Notebook: a heavy-chain and light-chain Fv against archaeal Gar1

Target, Gar1 from Candidatus Methanomassiliicoccus intestinalis: MKFLGTVSKINYDGKLIVRGSFAPNPRDRIVDNRNKPVGQVGRVFGPVDSPYILVRPNGKGGMLSLIGKQVYIEEVTYNAKGKRRDRRN
Starting antibody Fv, first parent sequence: VH: EVQLVQSGAEVKKPGESLKISCKGSGYNFANSEVGWVRQMPGKGLEWMGVIYVAQSVTRYSPSFQGQVTISADKSISTAYLQWSSLKASDTAMYYCARELLHLDPDDFYVALDVWGKGTTVTVSS VL: QSVLTQPPSASGTPGQRVTISCSGSSSNIGINSVYWYQQLPGTAPKLFIYRNNQRASGVPDRFSGSKSGTSASLAISGLRSEDEADYYCAAEDDSSFSDVFGTGTKVTVL

A model of the two together, with the target as the first chain:
Amino acid sequence: MKFLGTVSKINYDGKLIVRGSFAPNPRDRIVDNRNKPVGQVGRVFGPVDSPYILVRPNGKGGMLSLIGKQVYIEEVTYNAKGKRRDRRN
Amino acid sequence: EVQLVQSGAEVKKPGESLKISCKGSGYNFANSEVGWVRQMPGKGLEWMGVIYVAQSVTRYSPSFQGQVTISADKSISTAYLQWSSLKASDTAMYYCARELLHLDPDDFYVALDVWGKGTTVTVSS
Amino acid sequence: QSVLTQPPSASGTPGQRVTISCSGSSSNIGINSVYWYQQLPGTAPKLFIYRNNQRASGVPDRFSGSKSGTSASLAISGLRSEDEADYYCAAEDDSSFSDVFGTGTKVTVL
């Protein structure tokens, strides 16, 4: 899993605001440090090296506990054995 | 002043390619998203898709995925909407609009707050 | 794909209150903010309401928005001839990862 950034806030619509270290792709799956599902990337704004990322959370409720947590892009492994494809876009 | 200036009207034949433009000024164009909206004659607004200009990351409405290409050149603050092969049904007004993340002391929200004047595209034999 | 449903028209005389409904689903209006746009004849749309009930800069206070469940409403109190326009609701739709507009309502001042 690749470090994305930290959950800074939850907006009016219950979307997670992540301050990222890079711009991910829409629909990229987001996990916590234990590879547990958090959500999917919806929108990306701001500077390319420090973007704001709106994440649609997977779960219902409990989202305040995510504020301050580090989150990661779920990595899709590509190898010579032809496993999974890149799901970016 | 924040502005989006769109390219002029186009008259085309079916099968021709077309690339129309939307140039932003008065703000940090690269840090925002630029959305495209279609309005067929006498019809309502249809959201086509959006681009995060800084990284050229696009998102399309299911109805328009594979039908058009949205792109941008951040060095000249310009977004583009492009067809490889126009159809008569592509005859419409096309608007670009800024989707900007607005920061509120208590919350964050996104709005289509600045619109271009539109580009009329006419496709006829 | 998903579209928000609006009445095709609404009308009133000057000074009256007109309301415009906007019907969506649990994947859009039910969980996301509603926006309203005014489109005067021959012009580009203009943002009027954001975050369900907040007026954009320069929008008169006779315009108000509300949301309940999977539906939203735009109200125009003290109707004026300059309010004659098309009005569109909009919301993000989580099921399609896209924005959706309403079908539009033409407001006529009699």

The target was Gar1, a protein component of the H/ACA particles that guide pseudouridine formation in RNA. Residues were numbered sequentially along each chain. Structures and binding changes alike were computed, and no measurement has confirmed them.

The site combined basic side chains (target K9, K15, R27, R43, R56) with a greasy patch (target I17, V44, F45, Y52, L54) and the loop residues Y12 and D13. In the starting model, the heavy chain covered the stretch from R43 to P47 and sent CDR-H3 across the greasy patch towards K9 and N11. The light chain sat over D13, K15, R27 and R56. Three binder acids, heavy-chain E99 and light-chain E92 and D99, joined heavy-chain E33 in salt bridges to target R43.

1. Trial 1 made two heavy-chain CDR-H2 replacements, Y52->V and R59->Q. Y52 had packed on target A23, V44 and F45, and its side chain had hydrogen-bonded to the backbone of G46. R59 had packed on P26 and R43 and bonded to the backbone of G42, despite its like charge near R43. The short version for Y52->V with R59->Q: likely worse binding. The parent sequence stayed as it was. V52 kept only the F45 contact, and Q59 made only slight contact with the target. The likely reason was lost contact area, since both new side chains are smaller than the old ones.

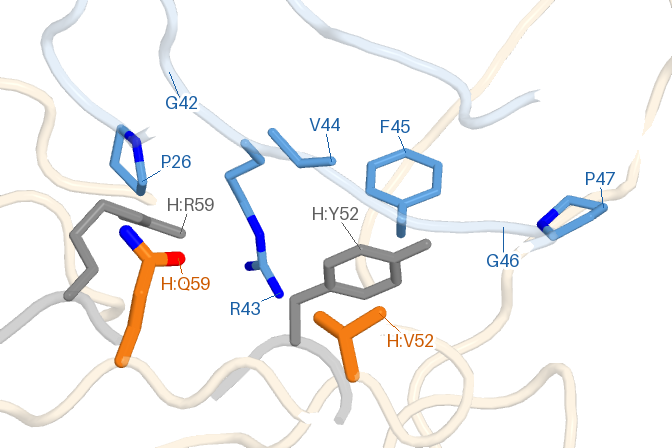
Heavy-chain Y52->V and R59->Q near target P26, G42, R43, V44, F45, G46 and P47, with the old side chains gray, the new ones orange and the target's residues blue. Throughout, dashed lines are the polar contacts of just the one model drawn; the text follows the consensus of the predictions, so the two can differ.

2. Trial 2 made four replacements: heavy-chain E33->N (CDR-H1) and P105->D (CDR-H3), and light-chain I31->A (CDR-L1) and F97->L (CDR-L3). E33 had a salt bridge with target R43 and packed on F45. P105 lay near K9, and I31 near D13 and K15, both with little contact. F97 packed on R27, Q40 and R56. Log entry for the four together: binder likely tighter than the parent sequence. All four were carried forward. The N33 side chain now bonded to the backbone of V44 and still packed on F45. D105 and light-chain A31 made backbone hydrogen bonds to K9 and K15, and L97 kept R27 and R56. An added negative charge near K9 may have helped, but no single replacement can be credited.

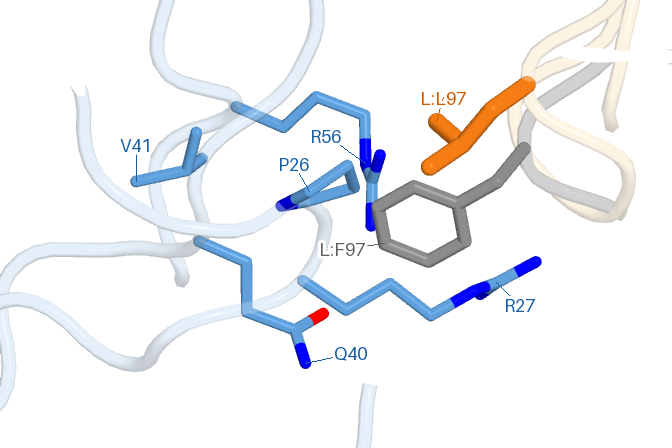
Light-chain F97->L near target P26, R27, Q40, V41 and R56.

3. Trial 3 changed heavy-chain N33->L and light-chain S33->N, D94->W and S96->F. Heavy-chain N33 had the V44 backbone bond and the F45 contact. Light-chain S33, in CDR-L1, bonded to target D13 through both its backbone and its side chain. D94, in CDR-L3, paired with K15 and packed on R56, while S96 lay near R27. Placed in the parent sequence, this set was predicted to shift binding unfavorably, and by a large margin. None of it was kept. The model gave no dependable placement of the complex, so new contacts cannot be described. One plausible contributor was D94->W, which removed the negative charge facing K15.

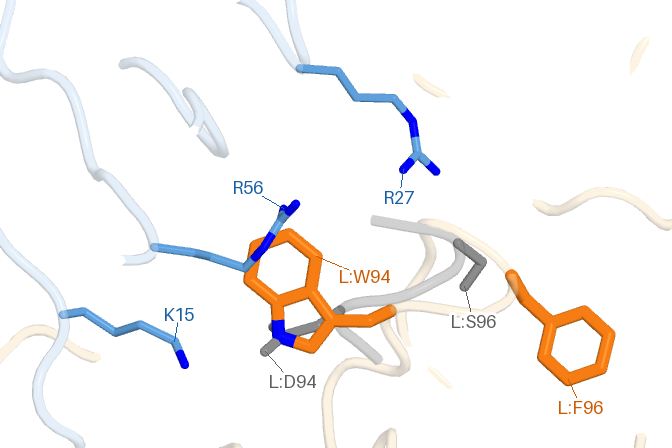
Light-chain D94->W and S96->F, laid onto the earlier design's pose, near target K15, R27 and R56.

4. Trial 4 paired heavy-chain D107->Q (CDR-H3) with light-chain D99->Y (CDR-L3). D107 had packed on target N11, with its side chain bonded to the backbone of Y12. D99 held a salt bridge with R43. With both replacements, the association with the target was predicted to deteriorate strongly, and the parent sequence stood. Q107 kept its old contacts and added packing on Y12. Light-chain Y99 hardly met R43, and heavy-chain N33 lost its contacts with V44 and F45. The lost salt bridge is the likelier cause, because tyrosine has no negative charge to offer R43.

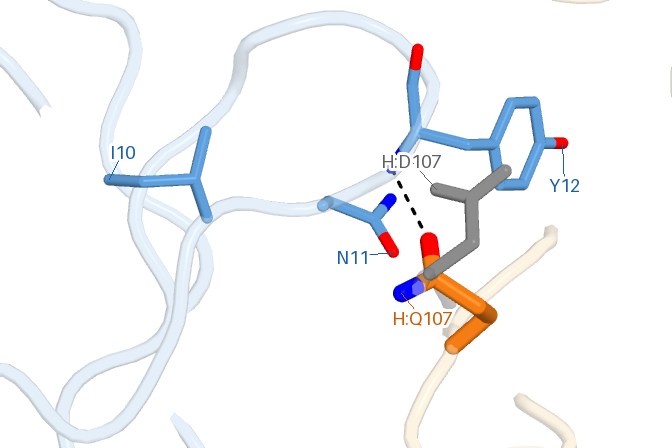
Heavy-chain D107->Q near target I10, N11 and Y12.

5. Trial 5 returned to the same two positions with heavy-chain D107->L and light-chain D99->E. The old residues touched what they had in trial 4: N11 and the Y12 backbone for D107, R43 for D99. The pair probably impairs binding, by the prediction, and was not carried forward. Light-chain E99 preserved the salt bridge with R43. L107 packed on Y12 but lost the hydrogen bond, and heavy-chain L101 gave up contacts with I17 and L54. Leucine's side chain cannot form a hydrogen bond, which may explain part of the loss.

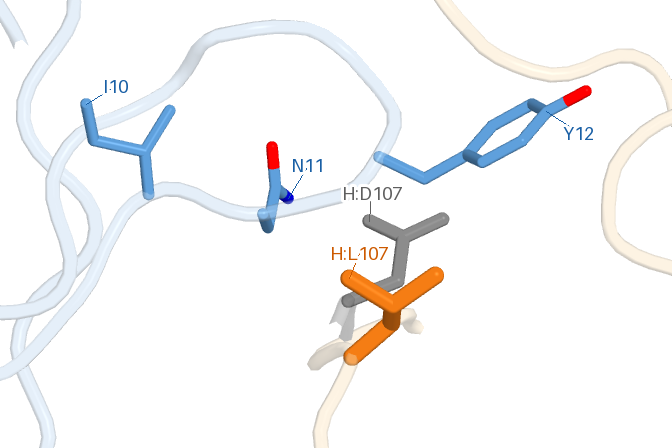
Heavy-chain D107->L near target I10, N11 and Y12.

6. Trial 6 combined heavy-chain N33->W with light-chain D99->Q. N33 bonded through its side chain to the V44 backbone and packed on F45, and D99 paired with R43. As a variant of the parent sequence, this was predicted to be a much weaker binder, so neither replacement was kept. W33 packed on both V44 and F45 but no longer made the hydrogen bond. Light-chain Q99 had no lasting contact with the target. Glutamine is neutral and cannot replace a salt bridge to R43, which again fits the result without proving the cause.

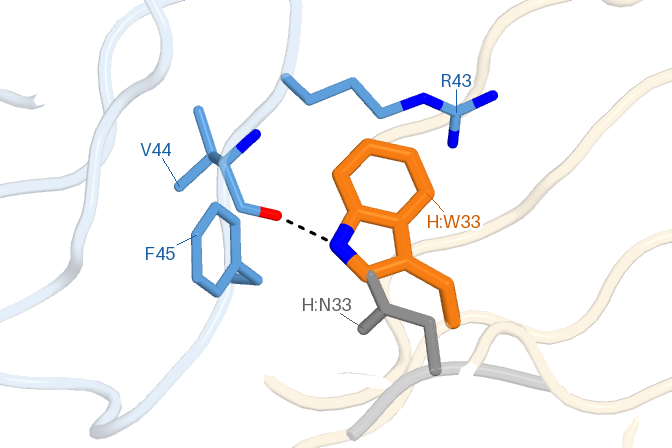
Heavy-chain N33->W near target R43, V44 and F45.

7. Trial 7 made four replacements: heavy-chain Y52->I and D106->K, and light-chain D94->E and S96->T. In the current parent sequence Y52 packed on R43 and V44. D106 lay close to I10 with little contact, D94 paired with K15 and packed on R56, and S96 lay near R27. The short version for this set: likely no change. The parent sequence was retained. I52 kept V44 only, and K106 and T96 sat much as their predecessors had. E94 held K15 and added a salt bridge with R56. Keeping a negative charge at position 94 probably helped the set hold level.

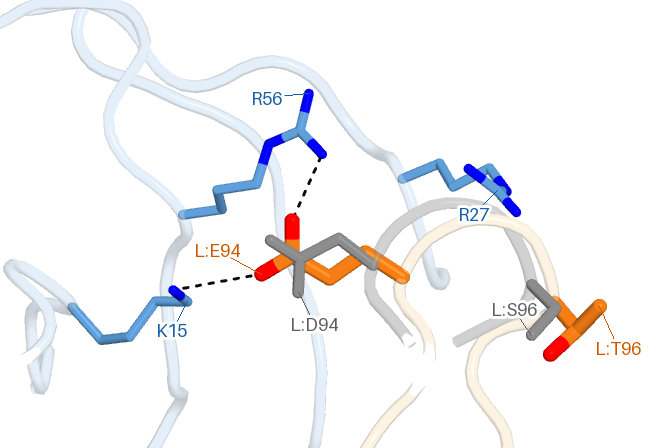
Light-chain D94->E and S96->T near target K15, R27 and R56.

8. Trial 8 tested heavy-chain Y52->K with light-chain S33->W. Y52 packed on R43 and V44, and S33 made its backbone and side-chain bonds to D13. Log entry for the pair: binder likely much looser than the parent sequence, which therefore remained in place. K52 packed on V44 alone. W33 packed on Y12 and D13 but made neither of serine's hydrogen bonds. Tryptophan's bulk probably displaced that close polar contact, though the lysine may have contributed.

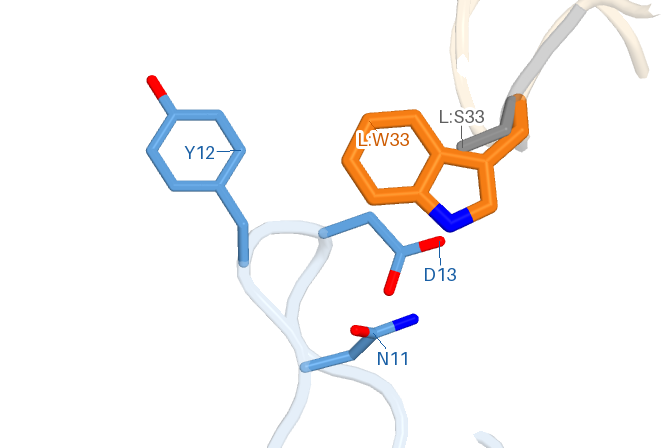
Light-chain S33->W near target N11, Y12 and D13.

9. Trial 9 joined heavy-chain L101->N with light-chain S33->L. L101, in CDR-H3, packed on target I17, F45, Y52 and L54, the heart of the greasy patch. S33 held its two bonds to D13. In the parent sequence, these replacements were predicted to shift binding unfavorably, again by a wide margin, and they were dropped. The model could not place the complex reliably, so no new contacts can be read. A polar asparagine is a poor match for four largely greasy neighbors, but the change at S33 was not separated from it.

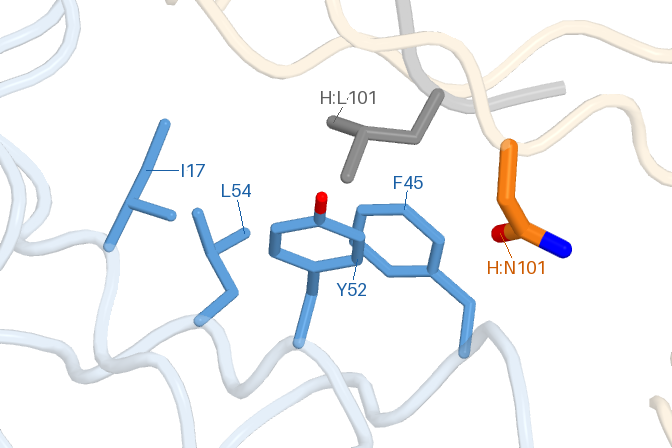
Heavy-chain L101->N near target I17, F45, Y52 and L54.

10. Trial 10 replaced heavy-chain F108->S and light-chain E92->Y. F108, in CDR-H3, packed widely, on K9, I10, N11, K15, L16, I17 and L54, and its backbone bonded to N11. E92, in CDR-L3, had a salt bridge with R43. With both changes, the association was predicted to deteriorate, and the parent sequence was unchanged. S108 retained only a hydrogen bond to N11, now through its side chain. Light-chain Y92 packed on R43, and heavy-chain E99 lost its packing there. Loss of the negative charge at light-chain position 92 is one reasonable explanation.

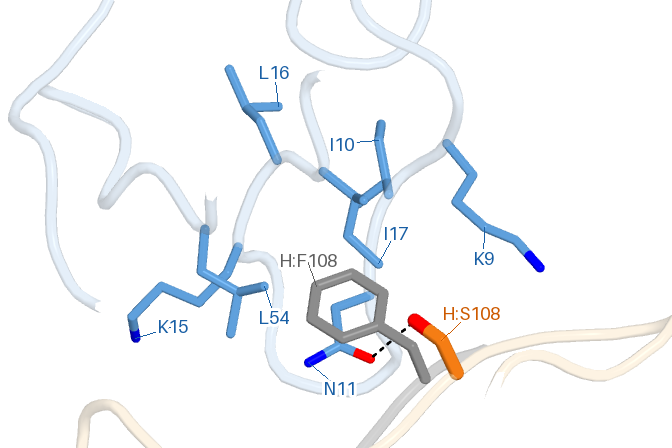
Heavy-chain F108->S near target K9, I10, N11, K15, L16, I17 and L54.

11. Trial 11 made heavy-chain L101->V and light-chain S33->R. L101 had the same four neighbors, I17, F45, Y52 and L54, and S33 the same two bonds to D13. This combination probably impairs binding severely, according to the prediction, and was set aside. No trustworthy arrangement emerged from the model. Valine is greasy but smaller than leucine, so it may have filled the patch less well. The arginine at S33 could equally have been responsible.

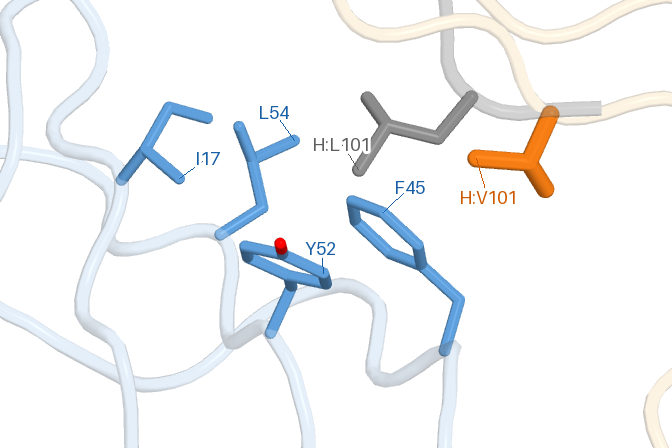
Heavy-chain L101->V near target I17, F45, Y52 and L54.

12. Trial 12 made four replacements: heavy-chain Y52->D, and light-chain N32->L, D94->T and L97->G. Y52 packed on R43 and V44. N32 lay near D13 and K15, D94 paired with K15 and packed on R56, and L97 packed on R27 and R56. As a variant of the parent sequence, this was predicted to be a far weaker binder, and nothing was carried over. The contacts could not be modelled with confidence. Threonine's lack of charge opposite K15 may have contributed, but four changes together allow no firm assignment.

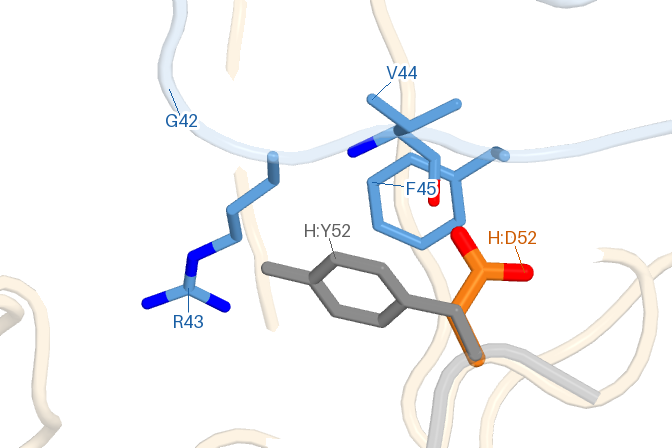
Heavy-chain Y52->D, laid onto the earlier design's pose, near target G42, R43, V44 and F45.

13. Trial 13 paired heavy-chain E99->R with heavy-chain F108->D, both in CDR-H3. E99 formed a salt bridge with R43 and packed on R43 and F45. F108 had the broad packing and N11 backbone bond described in trial 10. The short version for the pair: likely much worse binding. The parent sequence held its place. The modelled complex was too uncertain to give new contacts. Arginine at position 99 would set like charge against R43, a likely source of trouble.

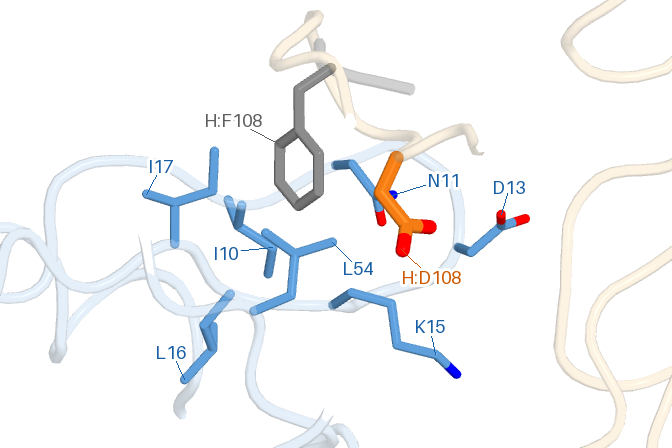
Heavy-chain F108->D, laid onto the earlier design's pose, near target I10, N11, D13, K15, L16, I17 and L54.

14. Trial 14 made heavy-chain A30->T (CDR-H1) and V53->P (CDR-H2). Neither old residue had a lasting contact with the target. Log entry for the pair: binder likely tighter than the parent sequence. Both were carried forward. T30 came just within reach of G46, and P53 still touched nothing. Nearby, Y52 regained F45 and the side-chain bond to the G46 backbone, and V57 packed on P26, while Q55 lost V44 and its own bond to G46. The direct contacts do not explain the gain. Proline's rigidity may have steadied the loop, but that is only a suggestion.

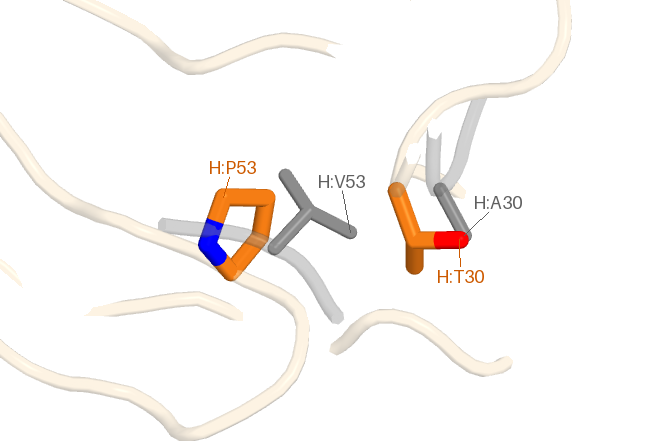
Heavy-chain A30->T and V53->P, with no target residue close enough to be drawn.

15. Trial 15 combined heavy-chain T58->A (CDR-H2) with heavy-chain F108->D. T58 had no lasting contact with the target, and F108 still had its wide packing and backbone bond to N11. Placed in the parent sequence, the pair was predicted to shift binding favorably, and both were carried forward. A58 remained clear of the target. D108 formed a salt bridge with K9, packed on N11 and bonded through its side chain to the Y12 backbone. L103 gained I17 as L101 lost it. The new charge pairing with K9 plausibly repaid the lost packing, something the serine of trial 10 could not offer.

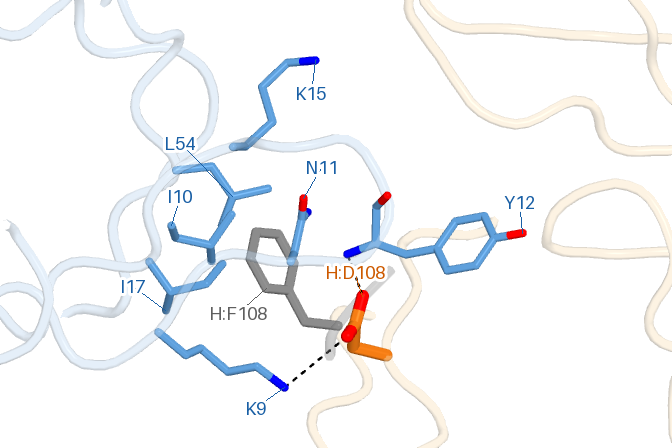
Heavy-chain F108->D near target K9, I10, N11, Y12, K15, I17 and L54.

The parent sequence left after trial 15 was the best design overall, predicted to bind far better than the start. It carried heavy-chain A30->T, E33->N, V53->P, T58->A, P105->D and F108->D, and light-chain I31->A and F97->L.

Final design: VH: EVQLVQSGAEVKKPGESLKISCKGSGYNFTNSNVGWVRQMPGKGLEWMGVIYPAQSVARYSPSFQGQVTISADKSISTAYLQWSSLKASDTAMYYCARELLHLDDDDDYVALDVWGKGTTVTVSS VL: QSVLTQPPSASGTPGQRVTISCSGSSSNIGANSVYWYQQLPGTAPKLFIYRNNQRASGVPDRFSGSKSGTSASLAISGLRSEDEADYYCAAEDDSSLSDVFGTGTKVTVL

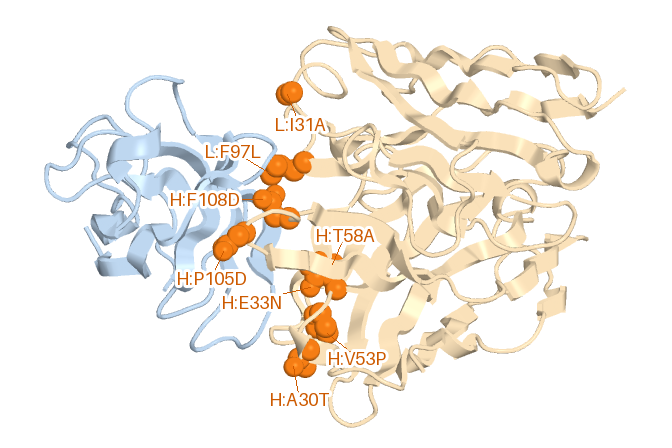
The whole final complex, with the target pale blue, the binder pale orange and the side chains that differ from the start shown as orange spheres.

What this target wants, as far as the predictions go, is negative charge placed against its basic residues and a snug greasy contact between them. Around target R43, they favor acids at heavy-chain E99 and at light-chain E92 and D99. Neutral replacements at the two light-chain positions, and arginine at heavy-chain 99, all appeared in weaker variants, though always with a partner. Light-chain D94 should stay acidic to face K15: glutamate appeared in a set that held level, while tryptophan and threonine appeared in sets that fell far.

Heavy-chain L101 is best left as leucine over F45, Y52 and L54. Light-chain S33 is best left small, since asparagine, tryptophan, leucine and arginine all came with large predicted losses, none of them tested alone. Heavy-chain Y52 tolerated isoleucine in one mixed set, but valine, lysine and aspartate came in worse ones. Heavy-chain N33 suits the V44 backbone and F45, and leucine or tryptophan there is not supported.

At heavy-chain 108, aspartate is favored for reaching K9, although it also appeared in a failed pair with E99->R. Heavy-chain D107 is safer unchanged. The things to avoid are positive charge facing R43, lost acids near the lysines and arginines, and bulk against D13.